The target is an anti-sigma factor from Amycolatopsis.

Target sequence, possibly a single domain: MHAGDQRLHRLVTARSRNATTLRHVLTQWANAVELPDATTDAMALAAYEAMINVVTHAYPARADGPLELSAELRGNAVDVTVSDQGRWQPPAADPGPLHGRGLPLIHALSDRAEIAPGPEGTTVRMRWPVPPTPVRLRRETAQAR

Starting minibinder sequence: SRLERIEREVREIVAEEFERIFLGSGASDEVREKVAAFIREEVVHHFRHHGYHHDDLAEVARMAREFSDEEIRRLREQRRQ

A model of the two together, with the target as the first chain:
Amino acid sequence: MHAGDQRLHRLVTARSRNATTLRHVLTQWANAVELPDATTDAMALAAYEAMINVVTHAYPARADGPLELSAELRGNAVDVTVSDQGRWQPPAADPGPLHGRGLPLIHALSDRAEIAPGPEGTTVRMRWPVPPTPVRLRRETAQAR
Amino acid sequence: SRLERIEREVREIVAEEFERIFLGSGASDEVREKVAAFIREEVVHHFRHHGYHHDDLAEVARMAREFSDEEIRRLREQRRQ
């Protein structure tokens, strides 16, 4: 595996069909970098939820805007980021006080999740651990030249 | 009856949440169980926010468990295709 293959980046219009497509692209990428099945499934679902939040809440109903998906495999973790350039509102269906921070399903599926709303857009950052294989990872990096 | 209306609503919510989250695709058993647990909690909180009595919330929790178990079985059958 080459270092360039350890990153995924896509920029699309925030539409439901594009979020569905990117969910599949992310799954294919996760398989290509050999993430465990449970991690791949959790990651694809959490990213999809984050992308649907962009489609539903980031832009006015008649306006399209950008939806950005990034993923990166670092030695002991995979990071996924979903970003928009709109003014994201938390979903009205947030489940009360127990989950009132706007990350209910994303948080349930990821090891770590953070929403960073701002005037230039919102970024959802998600992370999963990847069990370390120090000898395998070190050997692959040294031999991939 | 009131319970029949509650049951219909719980079933619809559970089915809609599974469809929204999975879009008909399969997932590992571990992820399915996590999603099912999340949906069960969300359904109970939904009815609590609408002011349902604690006796009704107990029935909602039971129904949500039953219906989410049905959805998990359906998703497992899709994997065997």
């Amino acid at each position: 595996m080459h270092a360039g293959d350890q990153r995924l980046h896509r920029l699309v219009t925030a539409r439901s069909r594009n979020a569905t497509t990117l969910r599949h692209v992310l799954t294919q990428w996760a398989n290509a970098v050999e993430l465990p099945d449970a991690t791949t499934d959790a990651m694809a679902l959490a990213a999809y939820e984050a992308m649907i939040n962009v489609v539903t809440h980031a832009y006015p109903a008649r306006a399209d805007g950008p939806l950005e998906l990034s993923a990166e495999l670092r030695g002991n973790a995979v990071d996924v980021t979903v970003s928009d350039q709109g003014r994201w509102q938390p979903p009205a269906a947030d489940p009360g006080p127990l989950h009132g921070r706007g990350l209910p399903l994303i948080h349930a599926l990821s090891d770590r999740a953070e929403i960073a709303p701002g005037p230039e857009g919102t970024t959802v950052r998600m992370r999963w651990p990847v069990p370390p294989t120090p000898v395998r990872l070190r050997r692959e990096t040294a031999q991939a030249r | 009856s009131r319970l029949e209306r509650i049951e219909r609503e719980v079933r619809e919510i559970v089915a809609e949440e599974f469809e929204r989250i999975f879009l008909g695709s399969g997932a590992s058993d571990e992820v399915r169980e996590k999603v099912a647990a999340f949906i069960r909690e969300e359904v109970v909180h939904h009815f609590r926010h609408h002011g349902y009595h604690h006796d009704d919330l107990a029935e909602v929790a039971r129904m949500a468990r039953e219906f989410s178990d049905e959805e998990i079985r359906r998703l497992r059958e899709q994997r065997r295709q």

All structures and outcomes described here come from computation, not from experimental measurement.

## Variant 1: S25M and E42Q

With S25M and E42Q, predicted binding is improved, and the variant becomes the incumbent, the design on which subsequent swaps are made. In the binder's loop, Ser25 hydrogen-bonds to the target's Arg23, whereas Met25 packs against that residue. In helix 2, Gln42 reaches target Leu98, where the charged Glu42 has no stable contact, and binder Ile13 also meets target Pro97. The added packing plausibly outweighs the lost hydrogen bond, though neither swap can be credited alone.

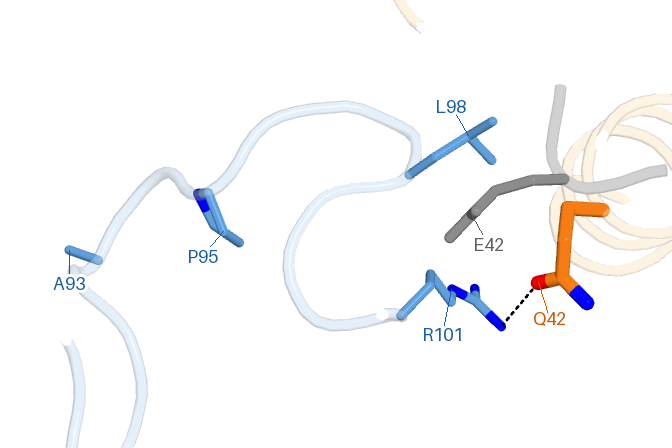
E42Q near target Leu98 and Arg101, with the old side chain in gray, the new one in orange and target residues in blue. These views use one predicted model apiece and draw its polar contacts as dashes; the text follows the consensus of the predictions, so the two can differ.

## Variant 2: E17F and V31K

Combining E17F with V31K sharply reduces predicted binding, and no reliable binding arrangement emerges. In the incumbent, Glu17 of helix 1 rests on target Leu98, while Val31 of helix 2 nestles against target Ala38, Asp41 and Ala42. A long, charged lysine probably fits poorly in valine's place, although Phe17 may also contribute.

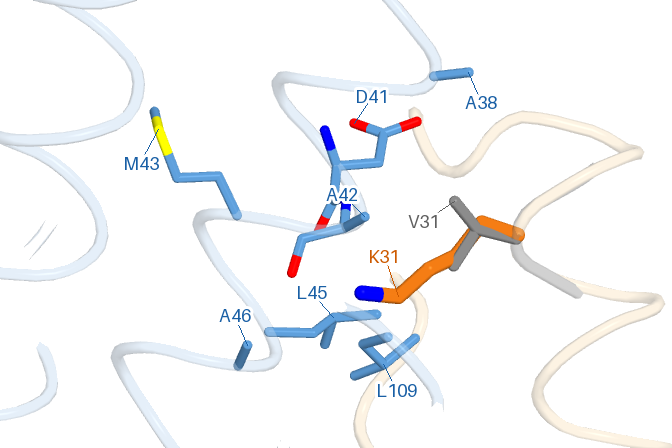
V31K near target Ala38, Asp41 and Ala42, with the variant superposed on the earlier design's pose.

## Variant 3: E30Y and K34E

The helix 2 pair E30Y and K34E scores far below the incumbent, and the binder cannot be placed with confidence. Beforehand, Glu30 lies against target Ala38 and Lys34 just grazes target Ala108. Tyrosine's bulk or the charge reversal could be responsible, but such modest contacts do not explain the size of the loss.

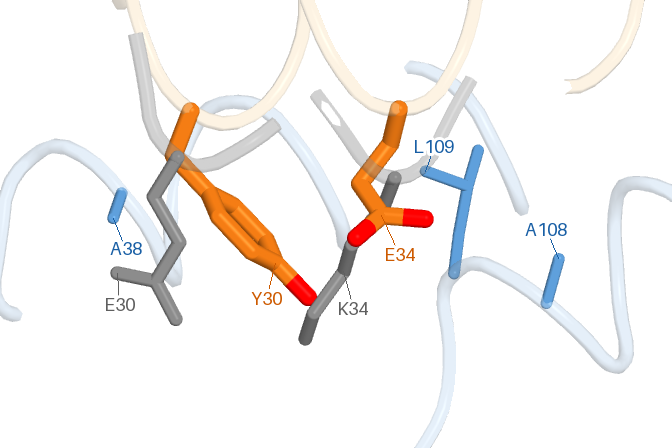
E30Y and K34E with target Ala38, Ala108 and Leu109.

## Variant 4: I21K and S28E

After I21K and S28E, predicted binding is essentially unchanged, so the incumbent stays. Lys21 in helix 1 keeps isoleucine's contact with target Leu105 and adds others, including a salt bridge to target Glu49. However, binder Arg20 loses its own bridge to Glu49, and Phe22 loses its packing on target Leu45. In the loop, Glu28 retains serine's backbone hydrogen bond to target Asp41 but brings negative charge near both that residue and target Asp37. The gains and costs appear to cancel.

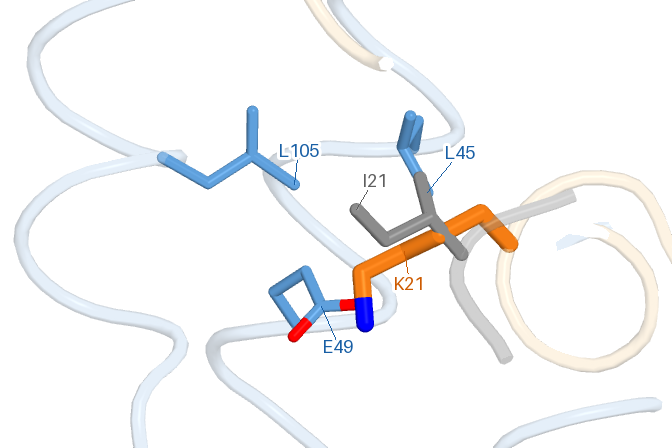
I21K beside target Leu45, Glu49 and Leu105.

## Variant 5: L23N, S28R and H46E

The modelled interface improves with L23N, S28R and H46E, and all three are carried forward. Loop residue Asn23 still packs on target Tyr48, as leucine does, but now hydrogen-bonds to it and makes a backbone hydrogen bond with target Arg23. Arg28 keeps the backbone bond to target Asp41 and forms a salt bridge with target Asp37, complementing this acidic patch. In helix 2, Glu46 extends histidine's contact with target Pro97 to Leu98. Binder Met25 also gains packing on target Asp41 and Ala44, so the benefit may be shared among several positions.

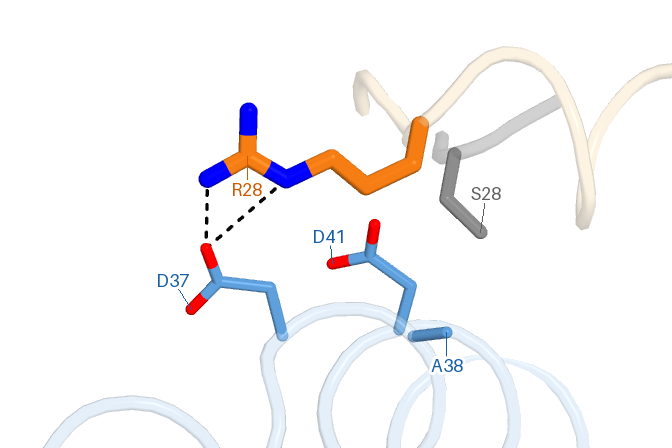
S28R beside target Asp37, Ala38 and Asp41.

## Variant 6: G26A and F38G

Introducing G26A and F38G makes the modelled interface deteriorate severely. Loop position 26 only brushes target Asp41 as either residue. In helix 2, however, Phe38 covers target Pro104 and Leu105, which glycine scarcely reaches. Binder Phe22 and Asn23 also lose their backbone bonds to target Arg23. Stripping a hydrophobic side chain and putting flexible glycine in a helix is a likely cause, though alanine may strain the loop too.

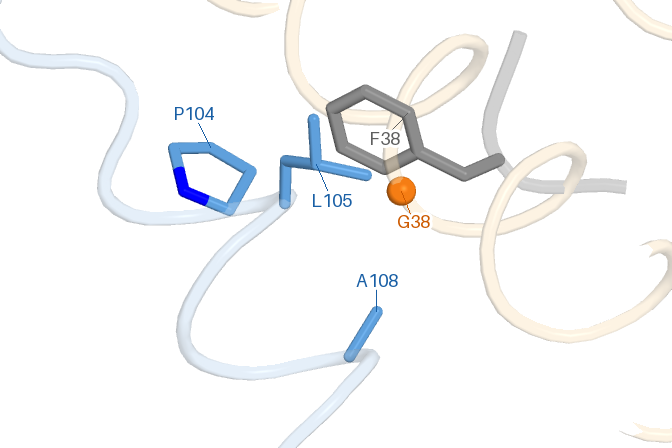
F38G opposite target Pro104, Leu105 and Ala108.

## Variant 7: F22L and M25L

With F22L and M25L, predicted binding is greatly reduced, leaving no trustworthy model of the complex. In the incumbent, Phe22 at the end of helix 1 packs on target Leu45, and Met25 spans target Arg23, Asp41, Ala44 and Leu45. Leucine preserves hydrophobicity but offers neither a broad ring nor methionine's flexible reach, suggesting that shape matters here.

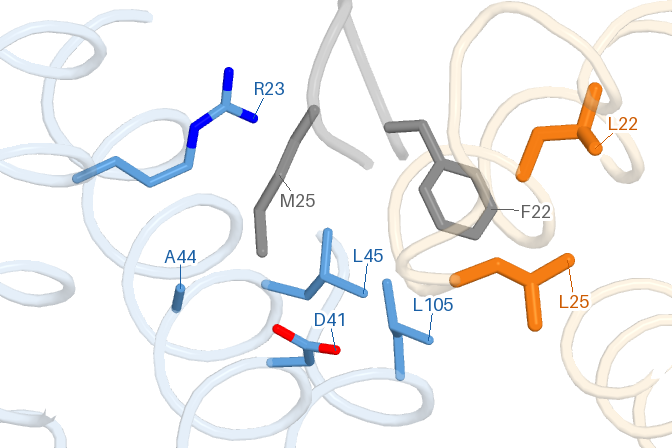
F22L and M25L near target Arg23, Asp41, Ala44 and Leu45, with the variant superposed on the earlier design's pose.

## Variant 8: N23P and A27P

The loop swaps N23P and A27P score far below the incumbent, with the binder's position left uncertain. Asn23 normally bonds to target Arg23 and Tyr48, and Ala27 sits against target Asp41. Proline lacks asparagine's polar side chain and restricts the backbone, so the pair may prevent the loop from adopting its binding shape.

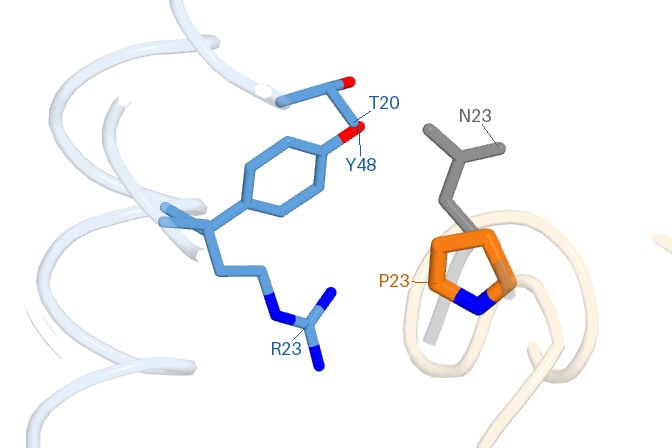
N23P near target Thr20, Arg23 and Tyr48.

## Variant 9: R28K and E30L

Under R28K and E30L, the modelled interface deteriorates markedly. Yet Lys28 reproduces arginine's salt bridge to target Asp37 and backbone bond to Asp41, and Leu30, like glutamate, only skims target Ala38. Binder Met25 loses its contact with target Asp41, but the contacts otherwise leave this large drop unexplained.

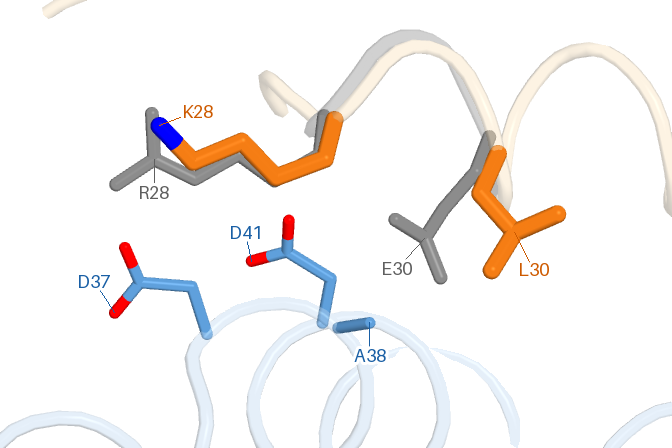
R28K and E30L beside target Asp37, Ala38 and Asp41.

## Variant 10: I13F, F22L and F38V

Predicted binding is reduced by I13F, F22L and F38V together. In helix 1, Phe13 loses isoleucine's contact with target Leu98, and Leu22 hardly reaches target Arg23 and Leu45, both engaged by Phe22. The loop also loosens at Asn23 and Ala27. Val38 keeps the packing on target Pro104 and Leu105, which points to the helix 1 swaps as the likelier cause.

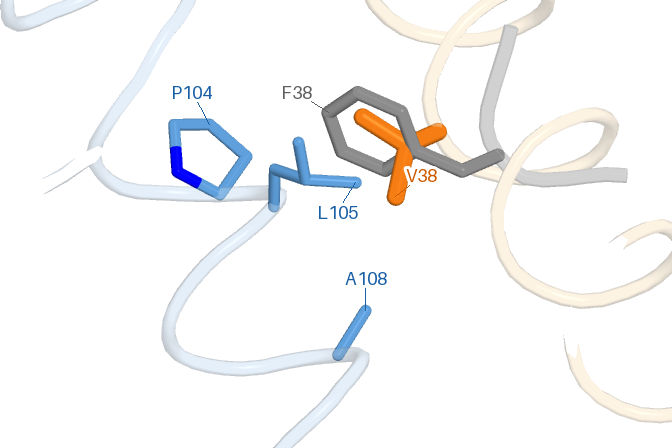
F38V opposite target Pro104, Leu105 and Ala108.

## Variant 11: E33R and F38V

Pairing E33R with F38V improves predicted binding, giving a new incumbent. Position 33 in helix 2 has no lasting target contact before or after, and Val38 meets target Pro104 and Leu105 just as phenylalanine does. A compact hydrophobic side chain apparently suffices there, although the contacts do not reveal the source of the gain.

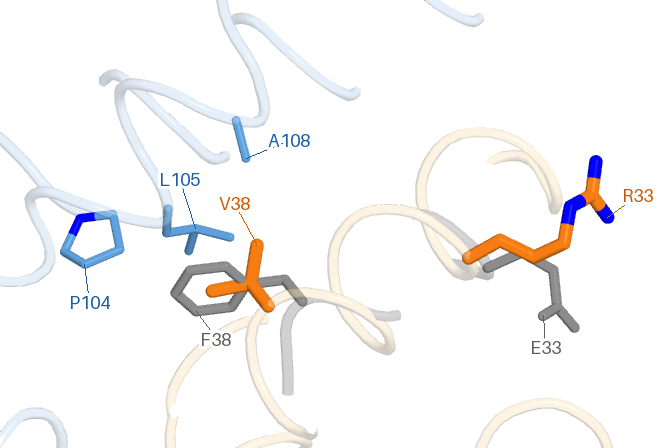
F38V and E33R, shown with target Pro104, Leu105 and Ala108.

## Variant 12: M25S, A27P and E30A

The variant carrying M25S, A27P and E30A scores below the incumbent. The binder adopts a different pose, in which none of these residues stays in contact with the target. Losing methionine's broad packing from target Arg23 to Leu45, together with Ala27's fit against target Asp41, probably matters more than losing Glu30's marginal contact.

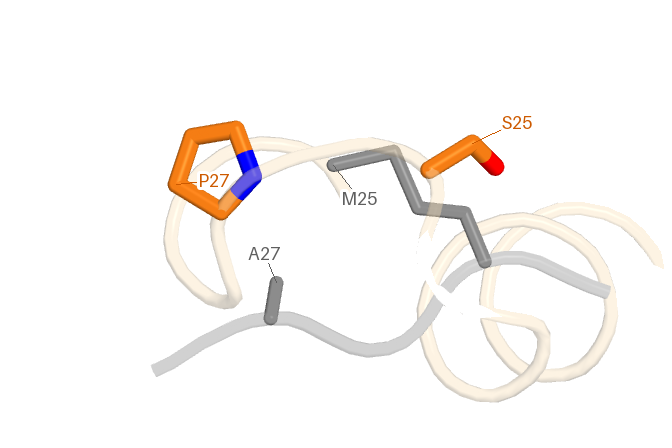
M25S and A27P, with the old binder superposed on the new pose and no target residue near enough to draw.

## Variant 13: F22Y, M25L and K34I

With F22Y, M25L and K34I, the modelled interface deteriorates sharply. The pose shifts, and all three positions disengage: 22 from target Arg23 and Leu45, 25 from its patch around target Ala44, and 34 from target Leu109. Tyrosine's hydroxyl may be unwelcome beside Leu45, or the branched replacements may fit badly, but these effects cannot be separated.

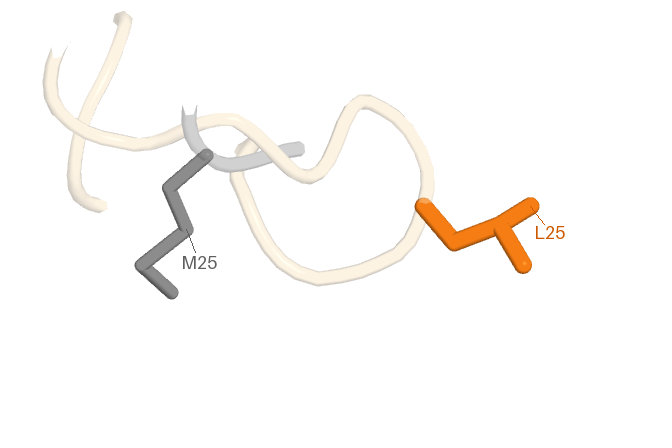
M25L, with the old binder superposed on the new pose and no target residue within drawing range.

## Variant 14: R28K, E30M and H49Y

R28K, E30M and H49Y leave predicted binding much reduced. As the pose shifts, Lys28 loses arginine's bonds to target Asp37 and Asp41, and binder Asn23 parts from target Tyr48. Neither Met30 nor Tyr49 finds a stable contact in helix 2 to compensate. Arginine's broader charged group may anchor the loop better, but both lysine variants also make position 30 hydrophobic, which could equally be responsible.

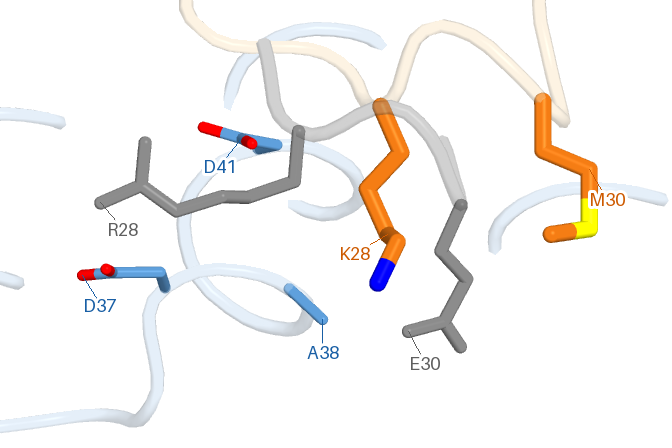
R28K and E30M near target Asp37, Ala38 and Asp41.

## Variant 15: A27P and I72V

A27P combined with I72V scores far below the incumbent. Pro27 keeps alanine's contact with target Asp41 and adds Leu45, but binder Asn23, Met25 and Val31 lose packing on target Tyr48, Asp41 and Ala38, respectively. Proline may therefore distort the loop around it. Position 72 in helix 3 makes no stable target contact, though valine could alter the binder's own packing.

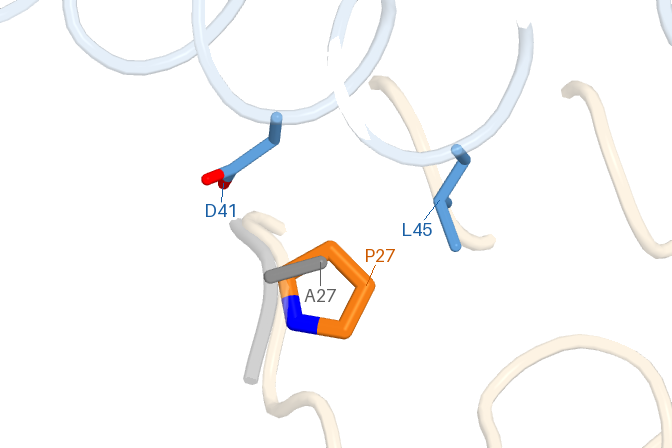
A27P beside target Asp41 and Leu45.

## Variant 16: H45A, H54E and S68T

On making H45A, H54E and S68T, the modelled interface improves, and this variant replaces the incumbent. His45 in helix 2 only grazes target Asp94 and Pro97, whereas Ala45 packs on Pro97, perhaps because its small side chain allows a closer approach. The two helix 3 positions form no persistent target contacts, but indirect contributions from them remain possible.

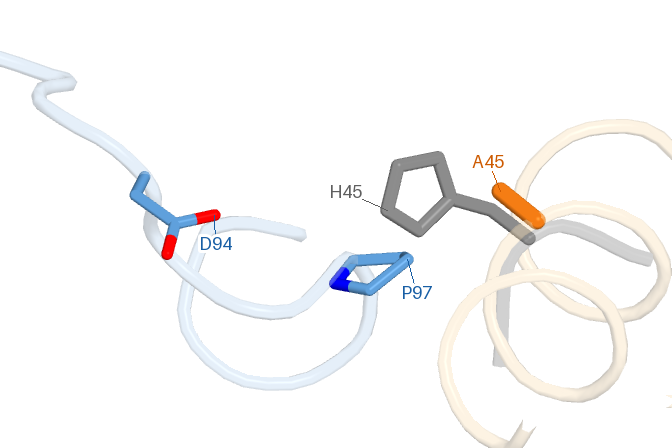
H45A beside target Asp94 and Pro97.

## Variant 17: F22L and E71T

For F22L with E71T, predicted binding is reduced. Leu22 preserves both the backbone bond to target Arg23 and the packing on Leu45, and position 71 in helix 3 stays out of contact. The contacts offer no clear explanation, though leucine may cover Leu45 less fully than phenylalanine.

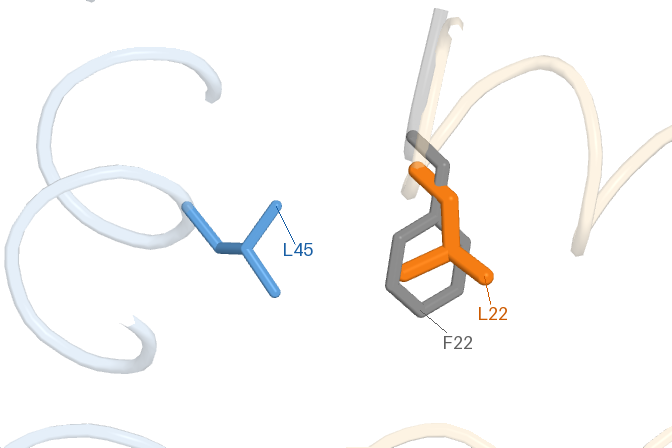
F22L against target Leu45.

## Variant 18: F22L and E41R

F22L alongside E41R scores below the incumbent. Leu22 still packs on target Leu45 but loses the backbone bond to Arg23, while binder position 41 in helix 2 has no consistent contact with either charge. F22L is never tested alone, but every variant containing it falls short, suggesting a preference for phenylalanine.

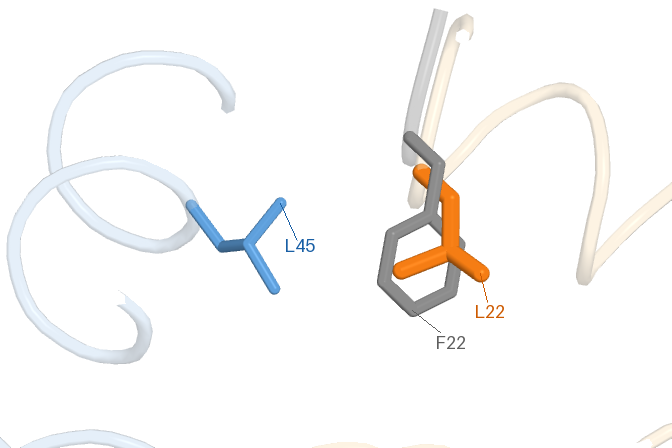
F22L next to target Leu45.

## The resulting design

Variant 16 is the best overall, scoring far above the starting design with a confidently predicted interface. It carries L23N, S25M, S28R, E33R, F38V, E42Q, H45A, H46E, H54E and S68T.

Final sequence: SRLERIEREVREIVAEEFERIFNGMGARDEVRRKVAAVIREQVVAEFRHHGYHEDDLAEVARMAREFTDEEIRRLREQRRQ

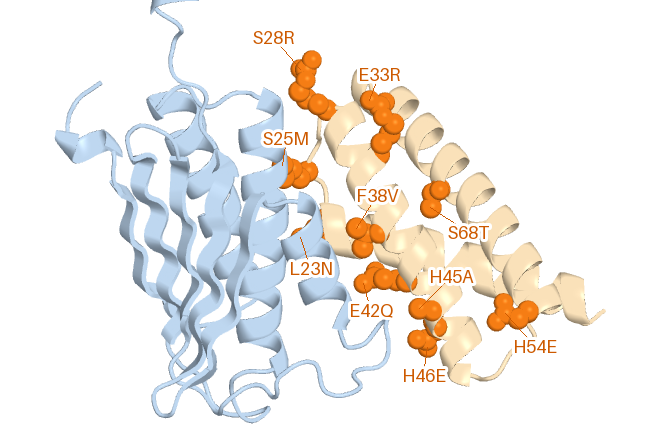
The final complex, with the target in pale blue, the binder in pale orange and side chains that differ from the start as orange spheres.

## What the predictions favor

The predictions favor an interface centered on the end of the binder's helix 1 and the following loop. This calls for the ring of Phe22 on target Leu45, polar Asn23 bonding to target Arg23 and Tyr48, flexible Met25 across target Ala44 and its neighbors, small Ala27 against target Asp41, and positive Arg28 paired with target Asp37. Nearby, binder Glu17 and Arg20 supply complementary charges to target Arg101 and Glu49.

Elsewhere, compact nonpolar side chains appear best suited: binder Val31 against target Ala38 and Ala42; Ile21, Val35 and Val38 around target Leu105; and Ala45 on target Pro97. Longer polar residues complete the edges, with binder Lys34 on target Leu109, Glu46 on target Leu98 and His49 on target Pro97.

Since every swap is tested in combination, the cautions are inferences. The predictions argue against proline in the binder's loop, glycine at position 38, lysine at 31, and replacing Arg28 with lysine while making position 30 hydrophobic. They also discourage leucine at 22 or 25, where hydrophobicity alone seems insufficient without the matching shape.